The target is a proteasome regulatory protein from Theileria orientalis, possibly a single domain of it.

Target sequence: MAEILELDKKRKNIELEMEALIDYLHSDECKNVGLKGALVDNEEFPRDDIDIYAVRKARGRVTCLKNDYDKLTEEIERKLHELHSEYRKNNAV

Starting nanobody, numbered sequentially along the chain: QVQLQESGGGLEQAGDSLRLSCAASGLTLSGNVMGWFRQAPGKEREFVAYIRVRNGATYYTNSVKGRFTISRDNAKNTVYLQMNSLKPEDTAVYYCARADLVVNLLQGDGEVYWGQGTQVTVSS

Structure prediction before any mutation:
């Protein structure tokens, strides 16, 4: 139980960091470019109204954090199944 | 099993208002994000708005900022989209969606639950 709570704490911290990065990508500073908005203008030159390097870095960090979040979710689910199985065995008699 | 059911769609005139509702059933109430997307004929489904369950933070695509408001009822498993100052460009099928992460919702990656959609038509 304590191990599952520690993993969940790590997962919640990852979610908070992803939220902050997504908030940045949706800010006025980034012109609400988000995760998928174009980084080029109509003439296909790099946009100069936002910091496209910072946007690419934030998007990449979100991808890494999502992968970490998913791995923690899988581990938590495995441990919960183990705990539930142990509880059923102990209470079956 | 997740079921999302939209309602409130219809035919409106430009400048009118309309409120969409989305009721969720068969899921825990603890979903982390809920939102609205729309799809016009021949176009890709596009993000409209989302609301985070944890803190109520809301976000909107640029074309609806100041006109649309997303909200939720804490006592019910329901999210709303208040659509004011409707334009013909708002004509689309509107879909409710739910996910654990905003990134899953916005990218369509991972587990996202979708409603059946409700038609909104805005005439000039």
């Amino acid at each position: 139980m304590a191990e599952i709570l520690e993993l969940d704490k790590k997962r919640k911290n990852i979610e908070l960091e992803m939220e902050a990065l997504i908030d940045y990508l949706h800010s006025d500073e980034c012109k609400n470019v988000g995760l998928k908005g174009a980084l080029v203008d109509n003439e296909e030159f790099p946009r100069d109204d936002i910091d496209i390097y910072a946007v690419r870095k934030a998007r990449g960090r979100v991808t890494c954090l999502k992968n970490d979040y998913d791995k923690l979710t899988e581990e938590i689910e495995r441990k919960l199944h183990e705990l539930h199985s142990e509880y059923r065995k102990n209470n079956a008699v | 099993q997740v079921q999302l059911q939209e309602s409130g769609g219809g035919l409106e005139q430009a400048g009118d208002s309309l409120r969409l509702s989305c009721a969720a059933s068969g899921l825990t109430l603890s979903g982390n994000v809920m939102g609205w997307f729309r799809q016009a004929p021949g176009k890709e489904r596009e993000f409209v708005a989302y609301i985070r369950v944890r803190n109520g933070a809301t976000y909107y695509t640029n074309s609806v900022k100041g006109r649309f408001t997303i909200s939720r009822d804490n006592a019910k498993n329901t999210v709303y989209l208040q659509m004011n100052s409707l334009k013909p460009e708002d004509t689309a099928v509107y879909y409710c969606a739910r996910a654990d992460l905003v990134v899953n919702l916005l990218q369509g990656d991972g587990e996202v639950y979708w409603g059946q959609g409700t038609q909104v038509t805005v005439s000039s």

All structures here are computed rather than measured, as is every verdict on whether an edit strengthens, weakens or preserves binding.

The first candidate is Y50→G in the binder's CDR2, where the tyrosine lies against the target's H26 and hydrogen-bonds to it. It comes out ahead in the prediction and becomes the running best. G50 makes no lasting target contact, but the binder's Y59 now reaches the target's I22. Removing one ring may give the other room to settle against the helix.

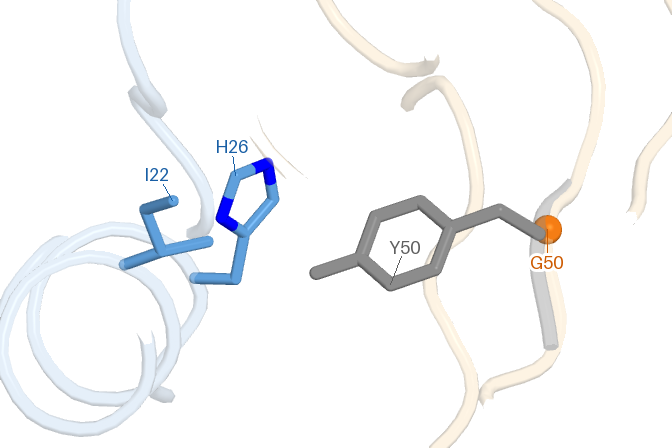
Y50→G near the target's I22 and H26, with the old side chain gray, the new one orange and target residues blue. In every panel, a dashed line is a polar contact in that particular model; the text counts only contacts that most of the models share.

Next comes Y59→L/D100→S/N104→F/L106→I. Y59 touches the target's I22 and H26 and hydrogen-bonds to D23. In CDR3, D100 and N104 only graze the target's E15 and K66, respectively, while L106 rests on its L35. The candidate ranks far worse, and no reliable binding pose emerges. Losing the tyrosine's contacts could matter, but the four edits cannot be separated.

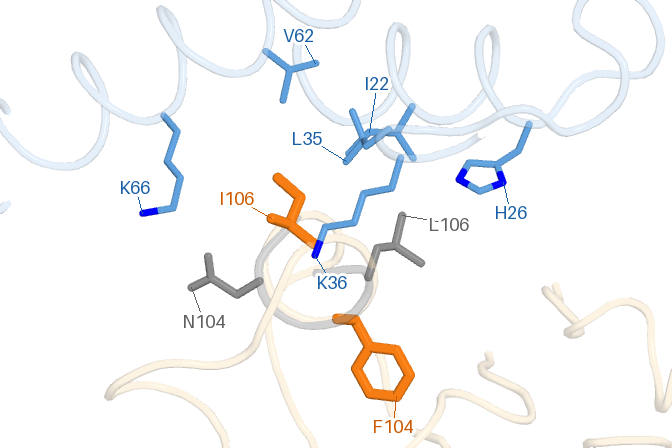
L106→I and N104→F, with target residues including H26, L35 and K66.

G31→T/R52→K/R54→S/V103→I spans all three CDRs. G31 has no stable partner. R52 forms salt bridges with the target's E19 and D23, R54 forms one with E19, and V103 leans on the target's K66. The predicted effect is about neutral, so the running best stays.

K52 keeps only the E19 bridge, T31 and S54 hold nothing, and I103 adds the target's L35. The binder's N32 and V102 pick up E19, while its L106 and Q107 lose contacts with L35 and K36. Gains and losses plausibly cancel.

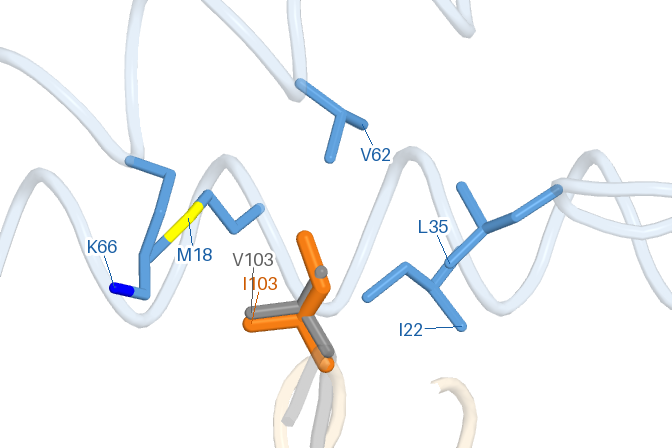
V103→I among the target's M18, I22, L35, V62 and K66.

The single edit L106→E puts an acid in place of the leucine that rests on the target's L35. The modelled interaction gets much weaker, and the binder can no longer be placed with confidence. A likely cost is bringing a charge against a hydrophobic side chain without, in this setting, enough polar contact to repay the loss of water.

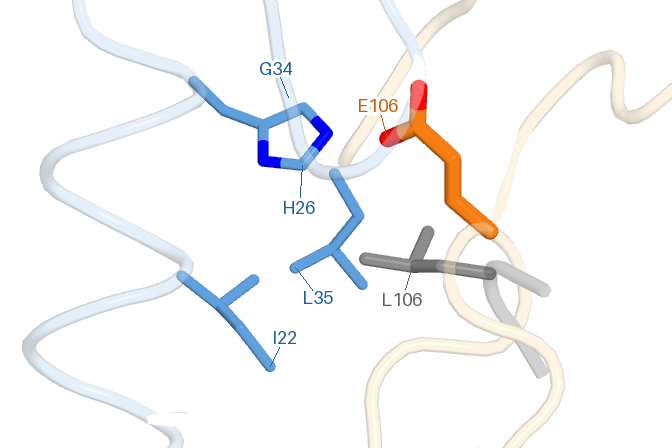
L106→E laid onto the earlier design's pose, near the target's I22, H26, G34 and L35.

In R52→K/R54→K/Y59→L/L101→F, the two arginines hold the target's E19/D23 acidic patch and Y59 covers its I22, D23 and H26. L101, in CDR3, nestles among the target's E15, M18, K66 and Y69. This candidate falls far behind in the prediction, with no dependable pose. Since the lysines preserve charge, crowding by F101 or loss of the tyrosine seems a likelier cause, though neither is tested alone.

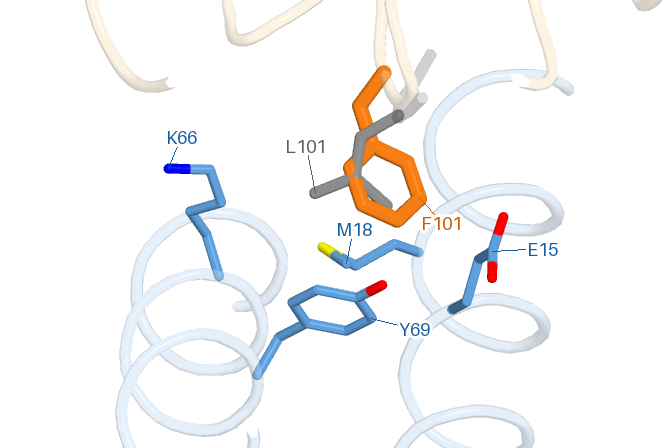
L101→F superposed on the earlier design's pose, with the target's E15, M18, K66 and Y69.

R52→Y/R54→N/Y59→F/L101→F revisits those positions: the arginines paired with the target's acids, the tyrosine bonded to its D23 and the leucine beside its M18. It ranks much worse and yields no trustworthy complex. Both positive charges disappear, as does the tyrosine hydroxyl, which could leave E19 and D23 without partners. F101 is again a suspect.

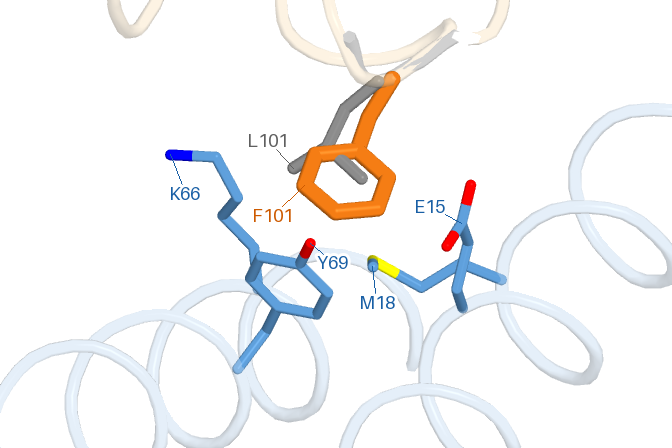
L101→F from this candidate, overlaid on the earlier pose beside the target's E15, M18, K66 and Y69.

D100→H replaces a CDR3 aspartate that only brushes the target's E15. The modelled interaction stays about as strong, and the edit is not kept. H100 lies against E15 and hydrogen-bonds to both it and the target's Y69. Histidine seems a more natural neighbour for glutamate than another acid, but hydrogen bonds that merely replace those to water may gain little.

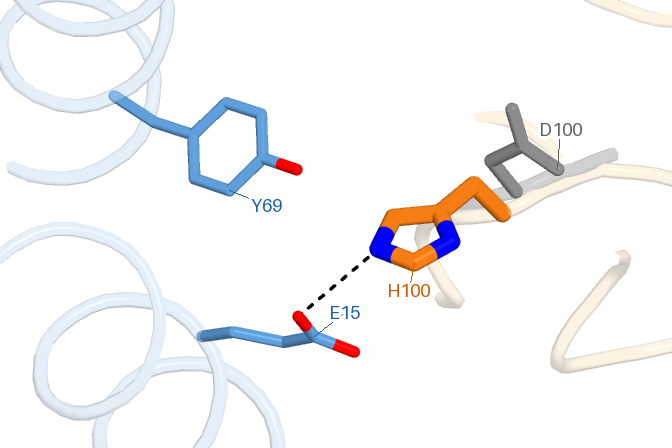
D100→H beside the target's E15 and Y69.

L101→E/V102→Y/V103→Q/N104→Y rewrites the middle of CDR3. L101 sits among the target's E15, M18, K66 and Y69, V102 meets its I22, and V103 meets its K66, which N104 just skims. The predicted effect is strongly negative, and no convincing pose is found. Three compact hydrophobic side chains become charged, polar or bulky, which probably spoils their fit to the helices. E101 might also be repelled by E15.

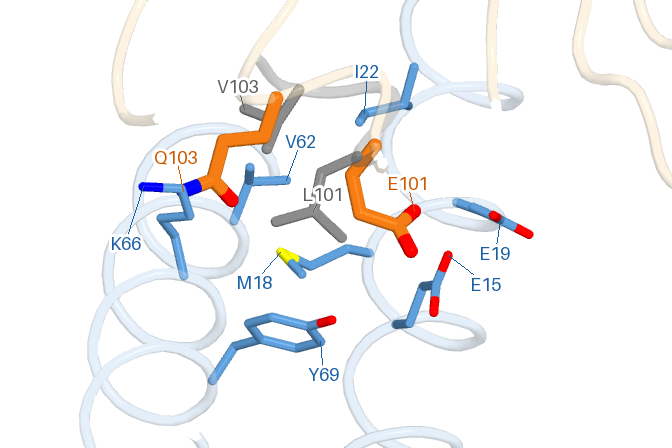
L101→E and V103→Q laid onto the earlier pose, with target residues including E15, M18, V62 and K66.

The next candidate is G31→E/R52→K/D100→H/Q107→R. G31 is free of the target, R52 bridges to its E19 and D23, and D100 grazes its E15. Q107 lies along the target's L35 and K36, with a backbone hydrogen bond to K36. The combination ranks better, and all four edits enter the running best.

E31 has no lasting contact, K52 keeps both bridges, and H100 touches and hydrogen-bonds to E15. R107 keeps its hold on K36 and adds a hydrogen bond to the target's T63, while the binder's V102 gains E19. Arginine's longer reach may help, but the credit belongs to the set, especially as D100→H was neutral alone.

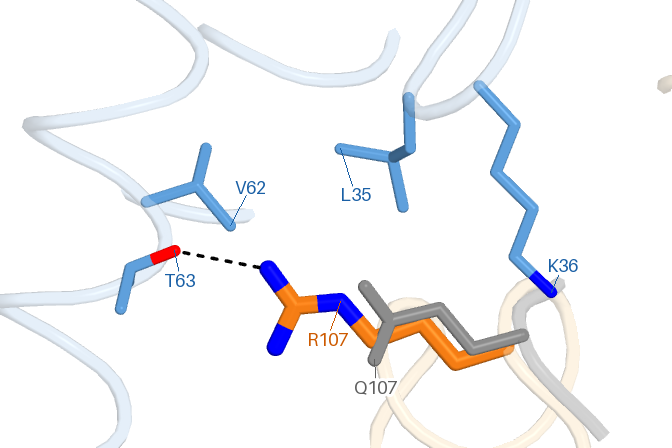
Q107→R with the target's L35, K36, V62 and T63.

G50→Y/Y59→V/L106→E/G108→E alters both CDR2 and CDR3. Neither glycine has a steady partner, Y59 contacts the target's I22, D23 and H26, and L106 now touches its H26 as well as L35. The modelled interaction gets stronger, and this set is carried forward too.

The restored Y50 only skims I22 and H26, and V59 rests on H26. E106 lies against H26 and L35, hydrogen-bonding to H26 and to the backbone of L35, and E108 forms a salt bridge with the target's K36. The binder's V103 also gains M18, and R107 gains L35.

L106→E was very unfavorable alone in an earlier design, so context matters. Perhaps the new neighbours let its carboxylate find polar partners. Likewise, shrinking position 59 may make room for the tyrosine whose removal helped before.

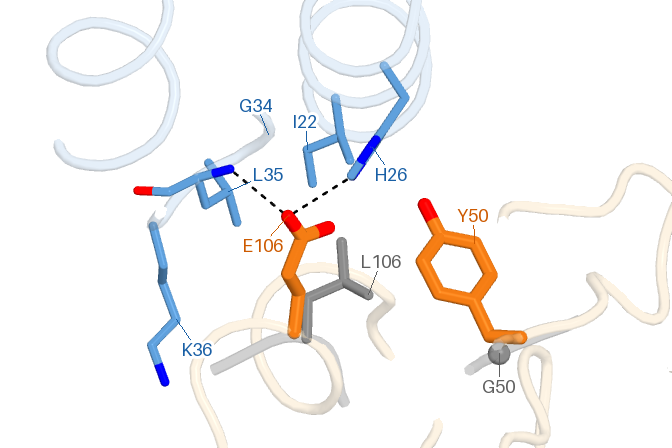
L106→E and G50→Y near the target's I22, H26, G34, L35 and K36.

R54→K exchanges one basic CDR2 residue for another at a salt bridge with the target's E19. The candidate ranks about level, leaving the running best unchanged. K54 makes no persistent contact, which suggests that this bridge is dispensable, perhaps because the binder's K52 already pairs with E19.

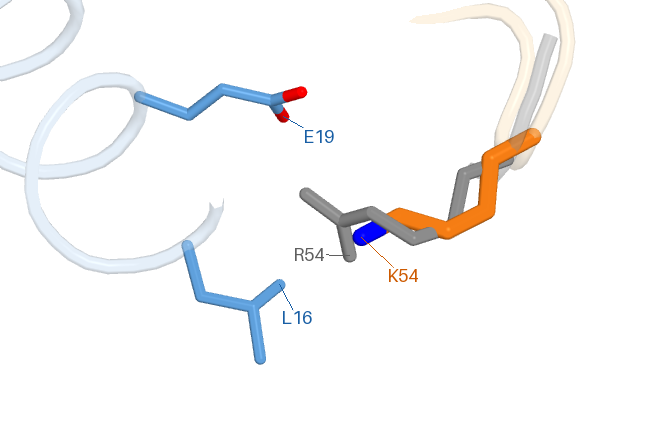
R54→K beside the target's L16 and E19.

In N32→D/Y50→F/R54→K/E106→R, the binder's N32, in CDR1, starts with a hydrogen bond to the target's E15. Y50 lightly touches the target's I22 and H26, R54 pairs with its E19, and E106 bonds to its H26 and L35 backbone. The candidate comes out far behind in the prediction, with no reliable pose. R54→K was harmless alone, so suspicion falls elsewhere: D32 would put an acid beside E15, and R106 cannot accept hydrogen bonds as glutamate does.

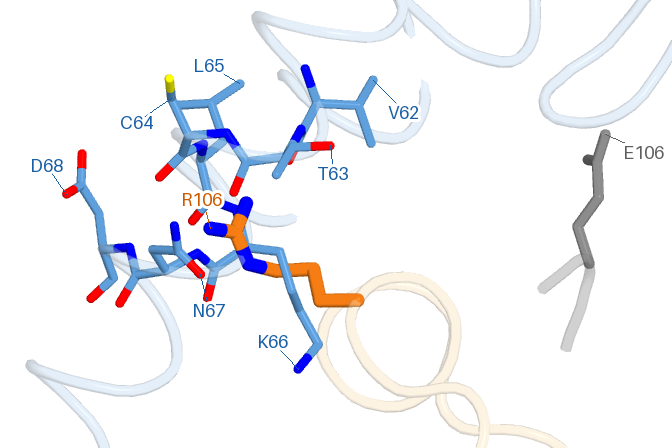
E106→R laid onto the earlier design's pose, with the target's V62 through D68.

R107→F changes a CDR3 arginine that lies on the target's L35 and hydrogen-bonds to its T63. The predicted effect is large and negative. F107 touches the target's L35, V62 and K66 but loses the T63 bond. The binder's V102 and E106 gain M18 and I22, respectively, while its L101 slips off E15 and K66 and its framework N62 stops packing against the target's N32. The ring apparently finds hydrophobic company at the price of disturbing the wider interface.

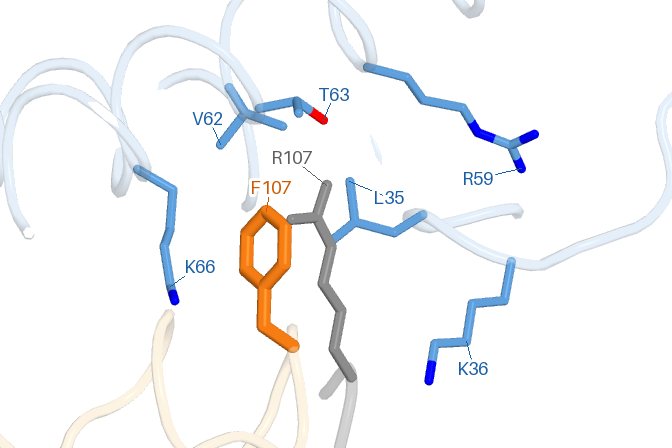
R107→F with target residues including L35, V62, T63 and K66.

R54→K/L101→Y/V103→M/E108→T involves two salt bridges, from R54 to the target's E19 and from E108 to its K36. It also changes L101, lodged among the target's E15, M18, K66 and Y69, and V103, set against its M18, V62 and K66. The modelled interaction weakens sharply, and the pose becomes uncertain. Larger side chains may overfill the space around M18, and threonine cannot replace the charge pairing with K36.

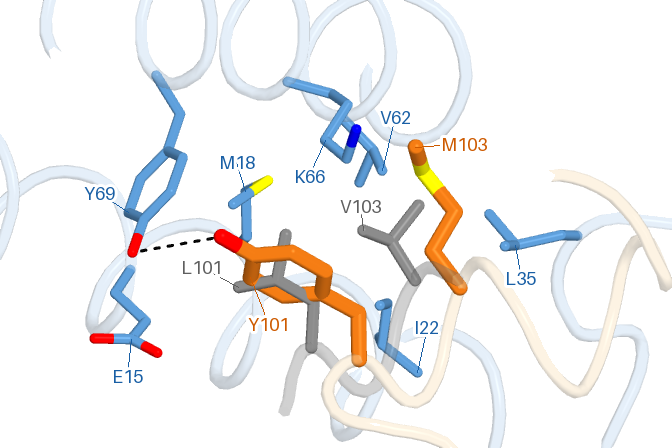
V103→M and L101→Y with target residues including E15, M18, V62, K66 and Y69.

In V59→T/L101→K/N104→K/E106→L, V59 starts on the target's H26 and L101 among its E15, M18, K66 and Y69. N104 is just within reach of K66, and E106 bonds to H26 and the L35 backbone. The candidate ranks far worse, without a credible placement. Two new lysines near the target's K66 could be repelled by it, and leucine at 106 cannot make glutamate's hydrogen bonds.

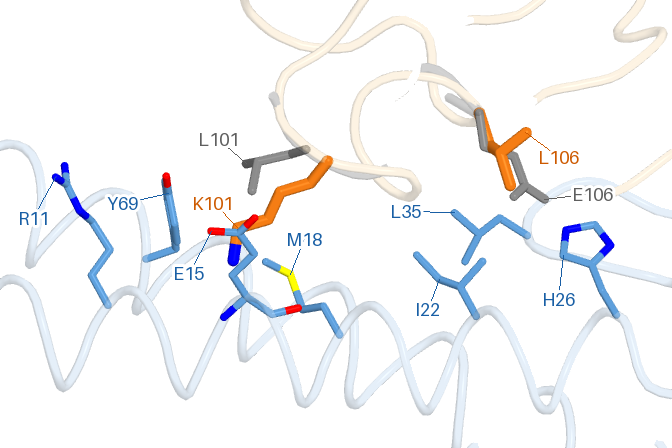
E106→L and L101→K superposed on the earlier pose, with target residues including E15, M18, H26 and L35.

Y50→Q/V59→N/V102→L/R107→T changes two residues by the target's H26, which Y50 grazes and V59 rests on. V102 meets the target's E19 and I22, and R107 spans its L35 and T63. The predicted effect is heavily negative, and no pose is well supported. Amides may cover the H26 region poorly, and threonine is probably too short to stand in for R107, but no single cause is established.

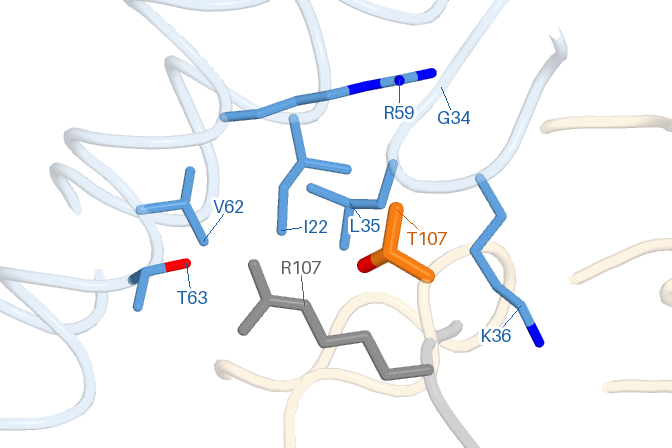
R107→T overlaid on the earlier pose, with target residues including L35, K36, V62 and T63.

L101→I moves only a branch point in the side chain that touches the target's E15, M18, K66 and Y69. The candidate comes out behind in the prediction. I101 keeps E15, K66 and Y69 but loses M18, and the binder's H100 gives up E15 for a hydrogen bond to Y69. Since size and hydrophobicity are unchanged, this site probably selects for leucine's shape.

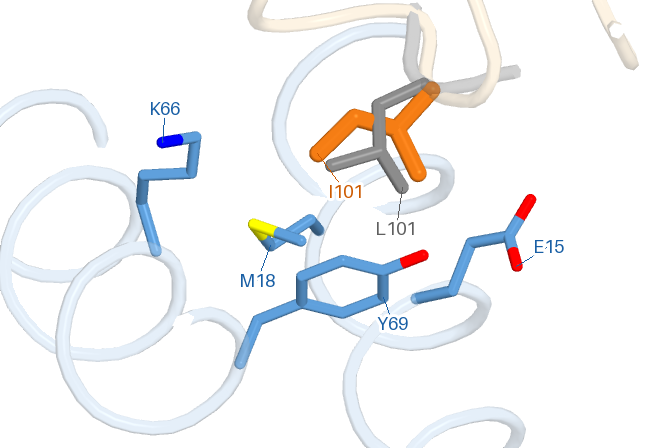
L101→I among the target's E15, M18, K66 and Y69.

The overall best is therefore the design reached with G50→Y/Y59→V/L106→E/G108→E. With position 50 back to tyrosine, it differs from the start by G31→E/R52→K/Y59→V/D100→H/L106→E/Q107→R/G108→E. It ranks far better than the starting nanobody, and its interface is predicted with confidence.

Final sequence: QVQLQESGGGLEQAGDSLRLSCAASGLTLSENVMGWFRQAPGKEREFVAYIKVRNGATVYTNSVKGRFTISRDNAKNTVYLQMNSLKPEDTAVYYCARAHLVVNLEREDGEVYWGQGTQVTVSS

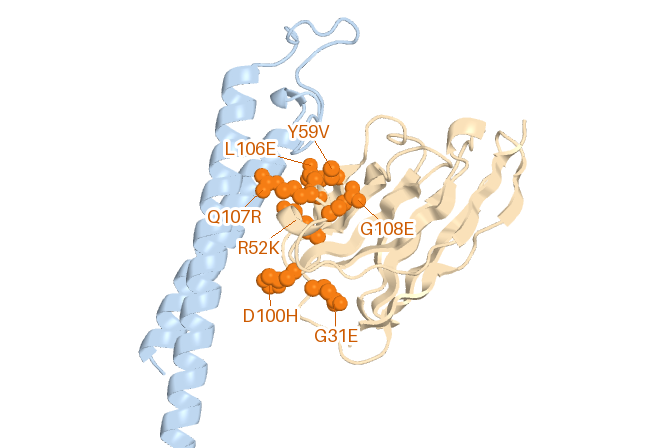
The whole final complex, with the target pale blue, the binder pale orange and side chains that differ from the start as orange spheres.

Against this target, the predictions favor a compact hydrophobic center in CDR3. The binder's L101, V102 and V103 cover the helical surface formed by the target's M18, I22, V62, K66 and Y69. Position 101 favors leucine: even isoleucine ranks worse, and every candidate with an aromatic or charged residue there falls far behind, though always with other edits.

Around that center, the predictions favor matched polar partners. A basic residue at binder position 52 meets the target's E19 and D23, while the bridge from 54 appears optional. The binder's N32 and H100 hydrogen-bond to E15, and its framework Y60 and N62 hold the target's N32. Along the target's L35/K36 loop, the favored arrangement has E106 bonded to H26 and the L35 backbone, R107 reaching T63, and E108 paired with K36.

The predictions argue against phenylalanine at 107 and, less directly, against bulk or charge in the hydrophobic center and new like charges beside the target's E15 or K66. Binder positions 50, 59 and 106, which surround the target's H26, are best considered together, since glutamate at 106 is favored only in a design where its neighbours have changed as well.